Minibinder against an anti-anti-sigma factor from Pseudonocardia

Target, anti-anti-sigma factor (possibly a single domain of it): MPESSRLPDPGRPSGRGVRLRVTHLHPRPDVAVVAPVGEMDSVGAPAVADRVRELVGCCECLVLDMRRVTFLDAGGIHALLDGARAARAVTTRLLVVGLDPAFHRVLRICGVESELTLTGVADGERAAGVPLPAPDDDLPDTDPPETDLPETKRPDTDRPVAGA

Starting minibinder, the first parent sequence: MEDFRRIMRVMEIIDREYRDRLPEYPELYEKYRAFMRKILRGDLTEEEERELIRKFREFLIDFLRKNGLEELLRFFQ

The two are predicted to dock like this:
Amino acid sequence: MPESSRLPDPGRPSGRGVRLRVTHLHPRPDVAVVAPVGEMDSVGAPAVADRVRELVGCCECLVLDMRRVTFLDAGGIHALLDGARAARAVTTRLLVVGLDPAFHRVLRICGVESELTLTGVADGERAAGVPLPAPDDDLPDTDPPETDLPETKRPDTDRPVAGA
Amino acid sequence: MEDFRRIMRVMEIIDREYRDRLPEYPELYEKYRAFMRKILRGDLTEEEERELIRKFREFLIDFLRKNGLEELLRFFQ
């Protein structure tokens, strides 16, 4: 079977990896914020739609914070529309926040801009009734809790030096 | 802008129907990704954007012919 030359080259990616991270938080019991980071394509974008679907049943307003989305194609647009449909089905308001003008234009060219509630950050905050976190505030600093303990020499701290 | 919409439609079909059956798809997708990122950055003049769209359209039409996807040419007339 000499068909090995038709297979993908081992030096090429065997598939398209996920270039998207999705976080969420509840600044109020009735408001959820979902914040994708990266590229919303057919591979990554379903995670956004899934998260929205999981959250719409437990909130009156869901903010989809798109400020850190850097790529959006048809797969990403389908995920936005799926999320909007899920929200409408349970009367949750979905706000799509923070897209730059070039993204708005792509949505308009694709004929889907009117299917979504698109706002700037300030307007989205007003409509949702919550401030939106800065993009770099989604993880707290983590300090070890040993500062709450009596001072003891512990073998699992930094590698001991000879003088320690 | 009609050509931009047609490009996106054809790429959606290829991604949905042919992603797992077309060995050339990963390379096609990376060129499409580069194309879309330039559009989405939003810093092109209207003339530059039109030229970028025209070039990608020509590339995609050639790709369709070379890879047995001639049925999709109907989307470009």
């Amino acid at each position: 079977m000499p068909e090995s030359s038709r297979l993908p080259d081992p030096g090429r990616p065997s598939g398209r990896g996920v270039r998207l991270r999705v976080t969420h938080l509840h600044p109020r019991p009735d408001v959820a914020v979902v914040a994708p980071v990266g590229e919303m394509d057919s591979v990554g974008a379903p995670a956004v739609a899934d998260r929205v679907r999981e959250l719409v049943g437990c909130c009156e307003c869901l903010v989809l914070d798109m400020r850190r989305v850097t790529f959006l194609d048809a797969g990403g647009i389908h995920a936005l529309l799926d999320g909007a449909r899920a929200a409408r089905a349970v009367t949750t308001r979905l706000l799509v926040v923070g897209l730059d003008p070039a993204f708005h234009r792509v949505l308009r060219i694709c004929g889907v801009e009117s299917e979504l509630t698109l706002t700037g950050v300030a307007d989205g905050e007003r409509a949702a009734g919550v401030p939106l976190p800065a993009p770099d505030d989604d993880l707290p600093d983590t300090d070890p809790p040993e500062t709450d303990l009596p001072e003891t020499k512990r073998p699992d701290t930094d590698r001991p030096v000879a003088g320690a | 802008m009609e050509d931009f919409r047609r490009i996106m439609r054809v790429m959606e079909i290829i991604d949905r129907e042919y992603r797992d059956r077309l060995p050339e798809y990963p390379e096609l997708y990376e060129k499409y990704r580069a194309f879309m990122r330039k559009i989405l950055r939003g810093d092109l003049t209207e003339e530059e954007e039109r030229e970028l769209i025209r070039k990608f359209r020509e590339f995609l039409i050639d790709f369709l012919r070379k890879n047995g996807l001639e049925e999709l040419l109907r989307f470009f007339q």

All structures and binding outcomes on this page were computed, not measured.

1. The first candidate carried M1S/R41A/F59Y. In the parent sequence, M1, in the loop before helix 1, packed on target I109. R41 in helix 2 and F59 in helix 3 had no steady target contact. Affinity after M1S/R41A/F59Y was predicted to stand below that of the parent sequence, which was kept. S1 only grazed I109, and binder L40 lost its packing on target V106. The small, polar serine probably covered I109 less well than methionine, though the three mutations were not separated.

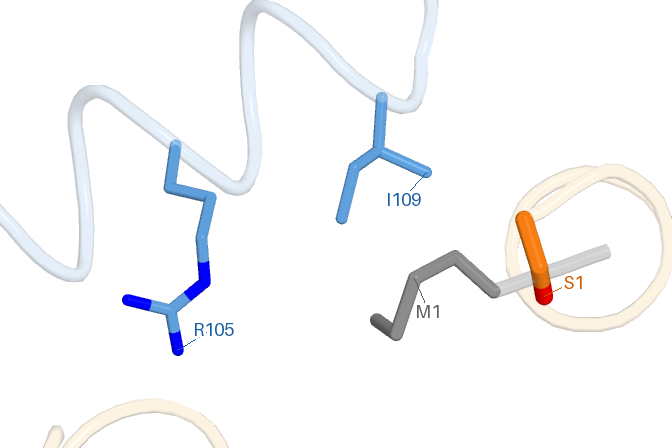
Close-up of M1S near target R105 and I109, with the old side chain in gray, the new one in orange and the target's residues in blue. In every panel, a dashed line is a polar contact in that particular model; some don't hold up in repeat predictions, and the text doesn't count them.

2. The next candidate combined E12L/I39M/E49K. E12, in helix 1, packed on target A74 and H78 and hydrogen-bonded to H78. I39 in helix 2 lightly touched A102 and V106, and E49 in helix 3 formed a salt bridge with R105. Against the target, the E12L/I39M/E49K variant was predicted to perform worse than the parent sequence, which stayed in place. The pose shifted: L12 packed on A74, I77, H78 and C110, but K49 lost the salt bridge. Putting a positive charge near R105 was a likely cost.

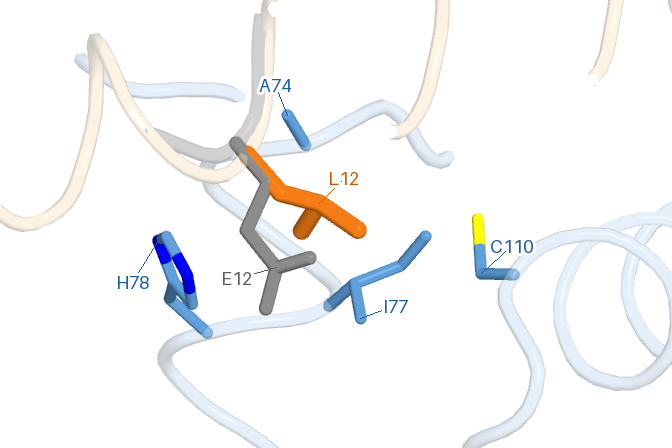
Close-up of E12L near target A74, I77, H78 and C110, with the old binder laid onto the new pose.

3. This candidate carried R19S/Y25N/I39W. In the loop after helix 1, R19 sat close to the like-charged target R16, while Y25 hydrogen-bonded to that same target residue. I39 made slight contact with A102 and V106. According to the structural model, R19S/Y25N/I39W sharply decreases predicted binding to the target, so the parent sequence was retained. The model gave no reliable placement, leaving the new contacts unknown. Tryptophan's extra bulk at position 39 may have been hard to fit, but the other two mutations could equally have contributed.

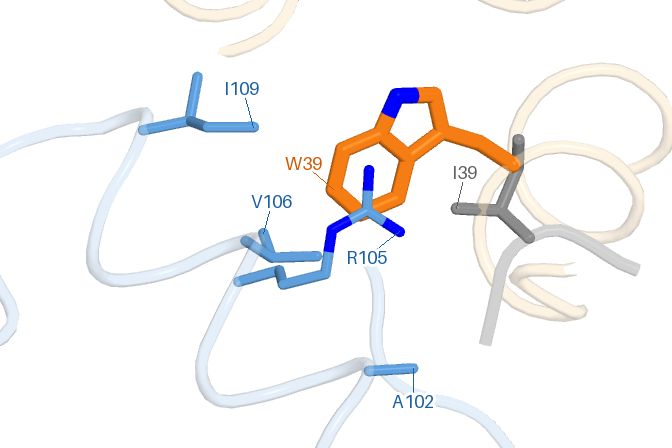
Close-up of I39W near target A102, R105, V106 and I109.

4. Here the mutations were E12D/Y29F/R33M. E12 bonded to and packed on target H78, and also packed on A74. In helix 2, Y29 packed on target R16 and D41 and hydrogen-bonded to D41, while R33 had a salt bridge with E39 and packed on R19, E39 and F71. If I had to sum up E12D/Y29F/R33M in a word, the prediction would be "far worse", and the parent sequence stood. No trustworthy pose emerged. Phenylalanine cannot replace tyrosine's hydroxyl and methionine carries no charge, so lost polar contacts were a plausible cause.

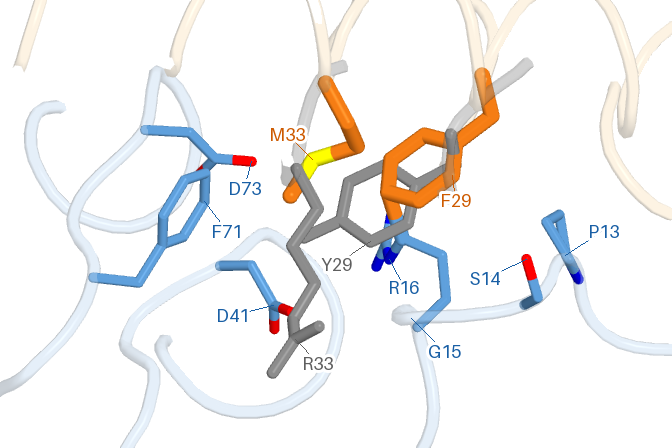
Close-up of R33M and Y29F near target P13, S14, G15, R16, D41, F71 and D73.

5. P23H/Y25F changed two positions in the loop between helices 1 and 2. P23 just reached target R12, and Y25 hydrogen-bonded to target R16. When P23H/Y25F is applied, predicted contact with the target should strengthen, and this candidate became the new parent sequence. Neither H23 nor F25 held a steady target contact. The pose shifted, however: binder F4 and R5 gained packing on C110 and D15 on S42, while M8 lost V106 and E12 lost A74. The benefit may have come from this resettling, but the contacts did not settle the matter.

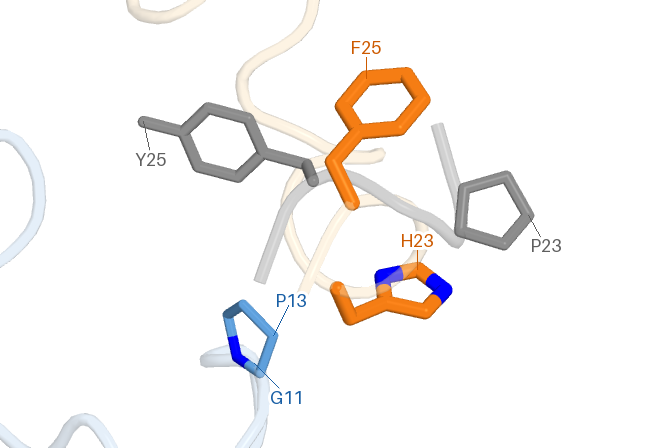
Close-up of P23H and Y25F near target G11 and P13, with the old binder laid onto the new pose.

6. From the new parent sequence came E12N/Y29E/I39E. E12 still bonded to and packed on target H78. Y29 now made only faint contact with R12, and I39 did the same with V106. E12N/Y29E/I39E was predicted to weaken binding to the target severely, and the parent sequence was unchanged. The pose was too uncertain to read new contacts. A charged glutamate at position 39, beside the hydrophobic V106, was probably unfavorable, though its share of the loss could not be isolated.

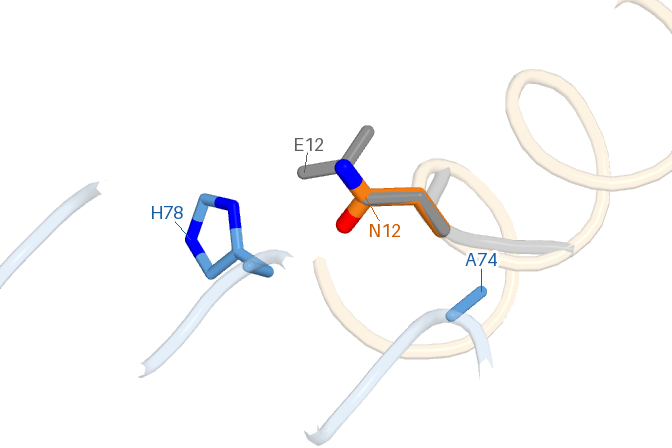
Close-up of E12N near target A74 and H78, with the variant laid onto the earlier design's pose.

7. This candidate carried R5L/P26V/E30R. R5, in helix 1, hydrogen-bonded to the backbone of target I109 and packed on I109 and C110. P26, at the start of helix 2, lightly met S14, and E30 had no steady contact. Affinity after R5L/P26V/E30R was predicted to stand far below that of the parent sequence, which carried on. No dependable pose was obtained. Leucine's side chain cannot hydrogen-bond, so losing the R5 interaction was a reasonable suspect, but not a proven one.

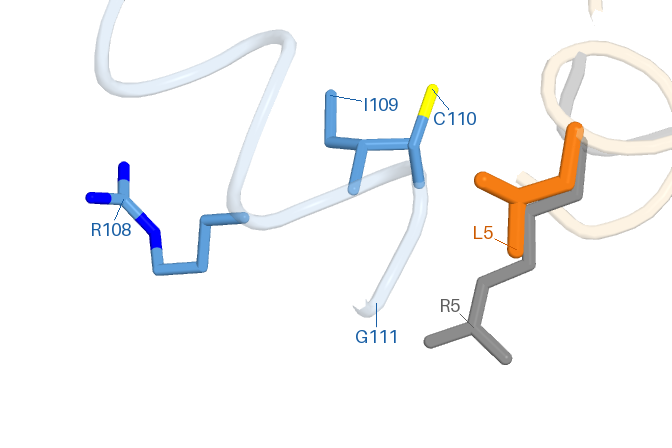
Close-up of R5L near target R108, I109, C110 and G111, with the variant laid onto the earlier design's pose.

8. M1Y/R5W/R16K altered the binder's first helix and the loop before it. M1 packed on target I109, R5 bonded to the I109 backbone and packed on I109 and C110, and binder R16 packed on H78. Against the target, the M1Y/R5W/R16K variant was predicted to perform far worse than the parent sequence, which was kept. Y1 held I109, and W5 packed on A74, I77 and C110, but K16 lost H78 and M8 lost C110. Tryptophan's bulk may have displaced the helix, since the pose shifted.

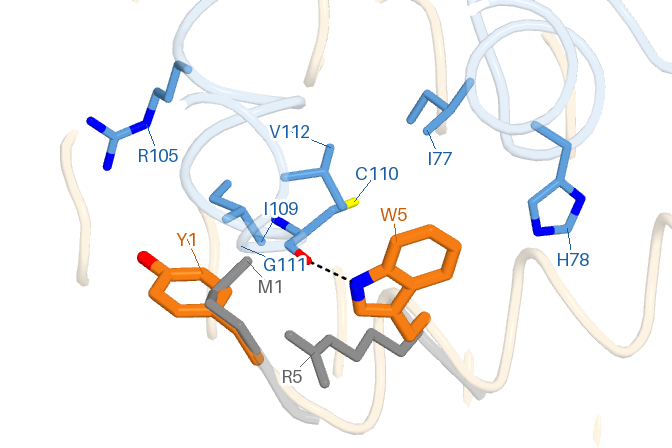
Close-up of R5W and M1Y near target I77, H78, R105, I109, C110, G111 and V112, with the old binder laid onto the new pose.

9. M8L/R37A came next. M8, in helix 1, packed on target D73, A74 and C110. R37, in helix 2, formed a salt bridge with E39 and packed on F71. According to the structural model, M8L/R37A greatly decreases predicted binding to the target, and the parent sequence remained. L8 had only marginal contact with A74 and C110, and A37 had none that was steady. Alanine could supply neither the charge nor the reach of arginine, a likely part of the loss alongside the weaker packing at position 8.

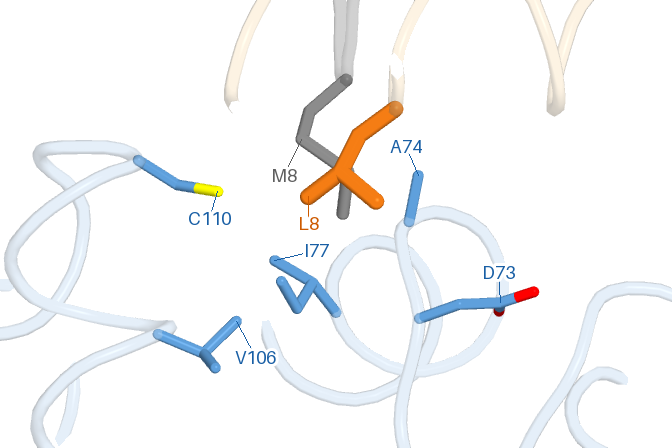
Close-up of M8L near target D73, A74, I77, V106 and C110.

10. The mutations were E12Q/E30A/L40H. E12 bonded to and packed on target H78, E30 had no steady contact, and L40 in helix 2 packed on F71, L72 and F103. If I had to sum up E12Q/E30A/L40H in a word, the prediction would be "far worse", and the parent sequence held. Yet Q12 kept both H78 contacts, and H40 kept its packing and added a hydrogen bond to the L72 backbone. The contacts did not explain the drop; placing a polar ring in a hydrophobic site may have been costly.

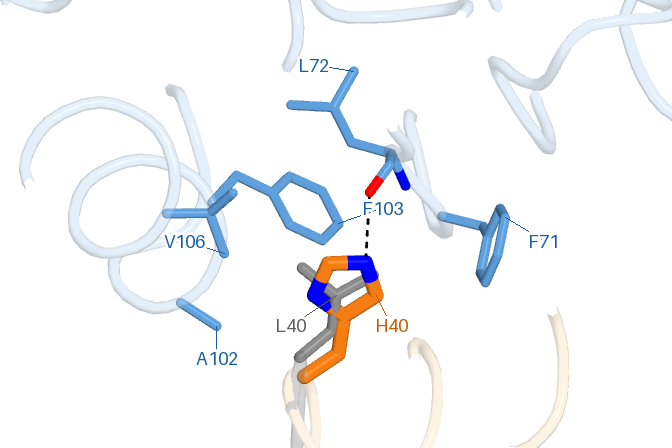
Close-up of L40H near target F71, L72, A102, F103 and V106.

11. E12Y/Y32H/D43T was tried next. E12 bonded to and packed on target H78. Y32, in helix 2, packed on D73 and hydrogen-bonded to the A74 backbone, while D43, in the following loop, had no steady contact. When E12Y/Y32H/D43T is applied, predicted contact with the target should strengthen, and this candidate became the parent sequence. Y12 packed on H78 and L81, and H32 kept its earlier contacts while adding packing on A74. The larger aromatic surface at position 12 probably helped, although the mutations came together and the pose shifted.

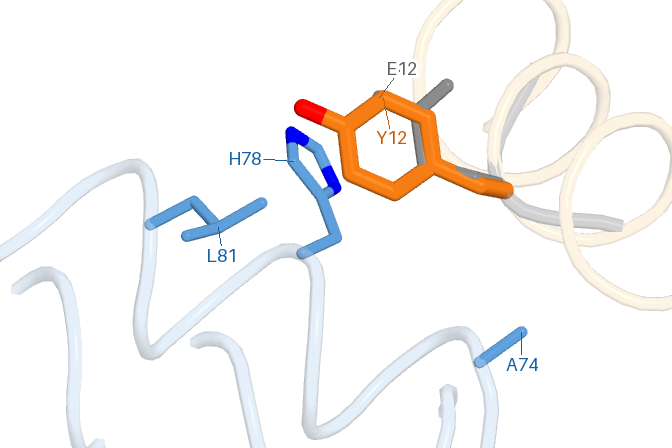
Close-up of E12Y near target A74, H78 and L81, with the old binder laid onto the new pose.

12. Y12N/P26E/R37H started from that sequence. Y12 packed on target H78 and L81, P26 had no steady contact, and R37 formed a salt bridge with E39. Y12N/P26E/R37H was predicted to weaken binding to the target strongly, so the parent sequence stayed. N12 bonded to and packed on H78 but lost L81. H37 packed on F71 without the salt bridge, and Y29 lost its contacts with D41 and V43. Asparagine's smaller, non-aromatic side chain probably offered too little packing surface.

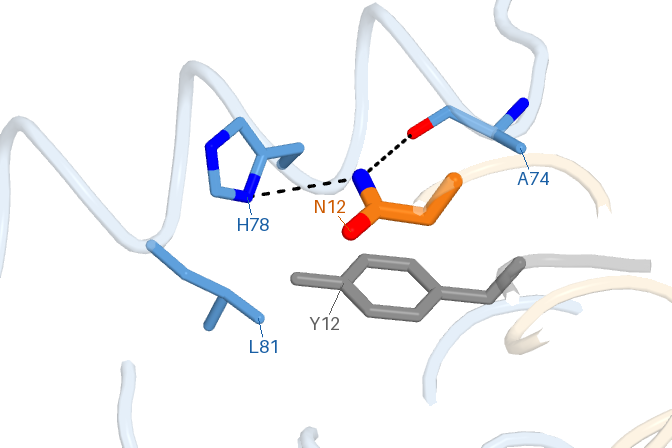
Close-up of Y12N near target A74, H78 and L81.

13. L40Q/R41F changed neighboring helix 2 positions. L40 packed on target F71, L72, A102 and F103, whereas R41 had no steady contact. Affinity after L40Q/R41F was predicted to stand below that of the parent sequence, which was not replaced. Q40 hydrogen-bonded to the L72 backbone but packed only on F71 and F103. F41 gained packing on F103, and Y29 lost D41 and V43. A polar side chain at position 40 was probably a poor match for these hydrophobic neighbors.

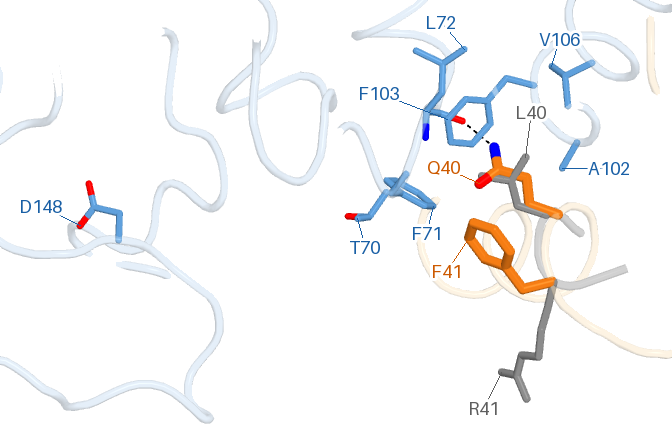
Close-up of L40Q and R41F near target T70, F71, L72, A102, F103, V106 and D148.

14. E27R/E30D altered two helix 2 residues, neither of which had a steady target contact. Against the target, the E27R/E30D variant was predicted to perform about on par with the parent sequence, which was retained. R27 and D30 still made no steady contact, while binder R37 gained packing on F71. Both positions probably lay outside the main contact surface, which would explain why changing charge at one and length at the other made little difference.

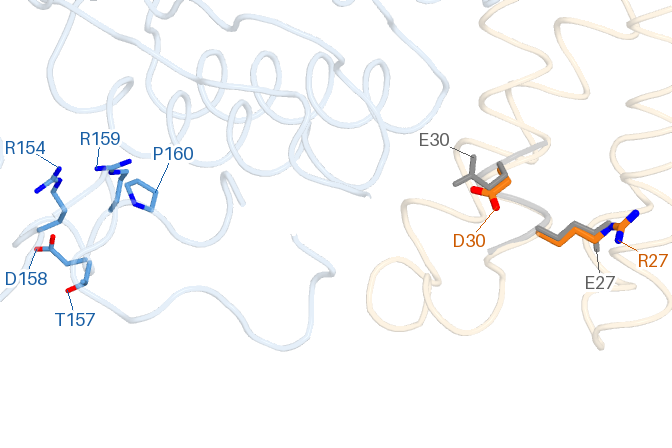
Close-up of E30D and E27R near target R154, T157, D158, R159 and P160.

15. In E30R/R33L, E30 again began without a steady contact. R33 formed salt bridges with target E39 and D41 and packed on F71, but sat near the like-charged R19. According to the structural model, E30R/R33L leaves predicted binding to the target about unaffected, and the parent sequence stood. R30 made no steady contact; L33 packed on D41 and F71, and R37 gained F71. Removing the repulsion from R19 may have offset the lost salt bridges.

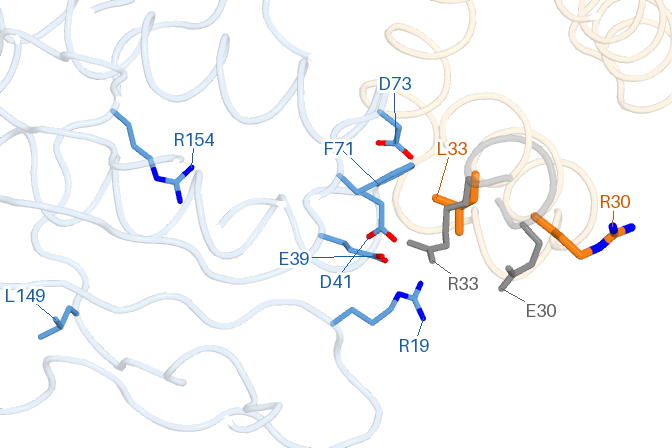
Close-up of R33L and E30R near target R19, E39, D41, F71, D73, L149 and R154.

16. This candidate combined D15Q/L22T/P26L. D15, in helix 1, hydrogen-bonded to target S42 and H78 and packed on G75. L22, in the following loop, packed on S42, and P26 had no steady contact. If I had to sum up D15Q/L22T/P26L in a word, the prediction would be "worse", leaving the parent sequence in place. Q15 packed on S42 and bonded to the G75 backbone, but T22 lost S42 and Y12 lost L81. Threonine's smaller side chain may have reached the target less well.

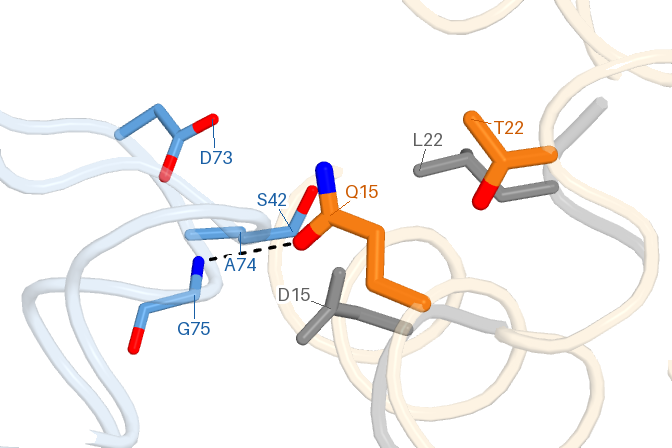
Close-up of D15Q and L22T near target S42, D73, A74 and G75, with the old binder laid onto the new pose.

17. Y12G/E27N/M36H followed. Y12 packed on target H78 and L81, E27 had no steady contact, and M36 in helix 2 packed on F71, D73 and V106. When Y12G/E27N/M36H is applied, predicted contact with the target should weaken greatly; the parent sequence was kept. G12 had little more than a touch on H78. H36 bonded to the L72 backbone but lost V106. Glycine has no side chain to replace tyrosine's packing, a likely contributor to the loss.

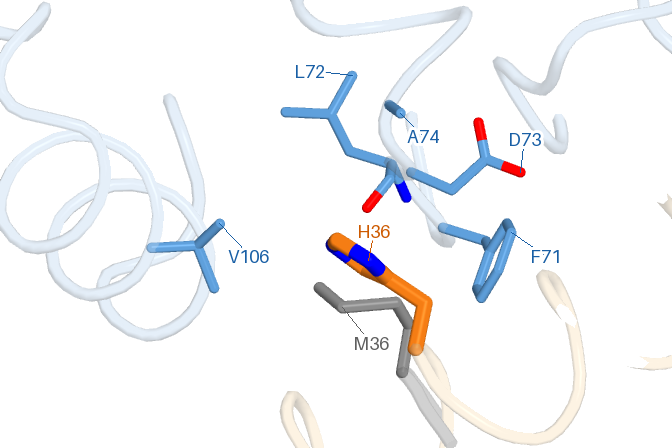
Close-up of M36H near target F71, L72, D73, A74 and V106.

18. M11F/L22I paired a helix 1 mutation with one in the next loop. M11 had slight contact with target A74, and L22 packed on S42. M11F/L22I was predicted to weaken binding to the target, and the parent sequence was left unchanged. F11 packed on A74, but I22 lost S42, Y12 lost L81, and D15 lost G75 and its bond to H78. The larger phenylalanine may have nudged the helix out of place, though L22I could also have mattered.

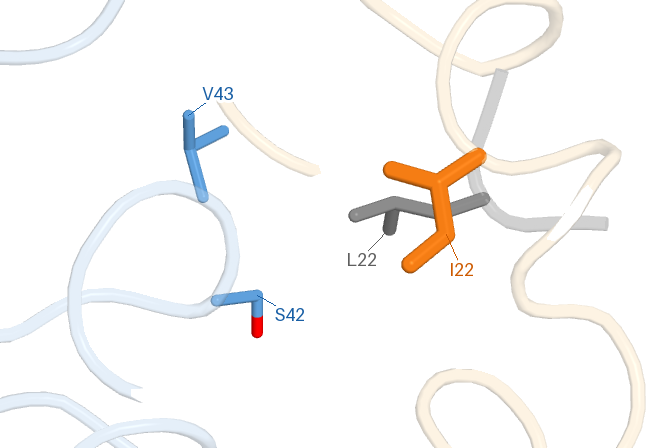
Close-up of L22I near target S42 and V43.

The overall best was the candidate from paragraph 11, predicted to bind better than the starting design. It combined E12Y/P23H/Y25F/Y32H/D43T: MEDFRRIMRVMYIIDREYRDRLHEFPELYEKHRAFMRKILRGTLTEEEERELIRKFREFLIDFLRKNGLEELLRFFQ

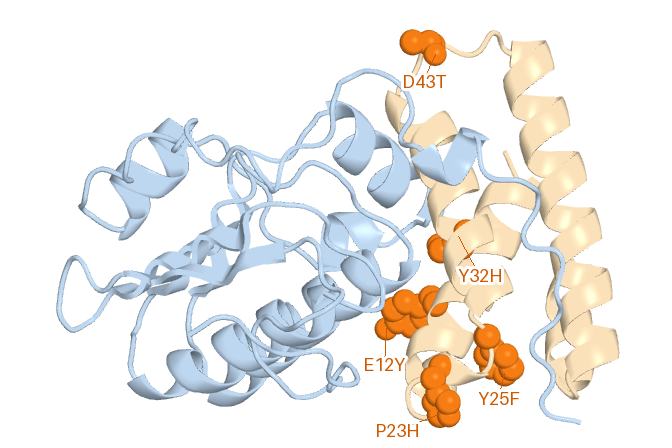
The whole final complex, with the target in pale blue, the binder in pale orange and the side chains that differ from the start as orange spheres.

What this target wants from a binder

The predictions favored a hydrophobic core with charged and polar contacts around it. On helix 1, M8 suited the A74/C110 surface, and a large aromatic at position 12 suited H78 and L81; small or polar replacements for Y12 appeared only in much weaker candidates. On helix 2, L40 and M36 covered the area around F71, and polar replacements at either position accompanied losses, even with a new backbone hydrogen bond.

Around that core, the predictions favored keeping R37 opposite target E39, E49 opposite R105, D15 near S42 and H78, and Y29 near D41. R5 also seemed worth keeping, as both leucine and tryptophan there came with large losses. R33 looked more flexible: leucine was tolerated alongside E30R. Positions 27 and 30 had no steady contacts and accepted some charge changes.

The main things to avoid were polar side chains against the F71/L72/F103 surface, positive charge near R105, and bulk or charge at position 39. Most mutations were tested in groups, so these remain predicted tendencies, not isolated effects.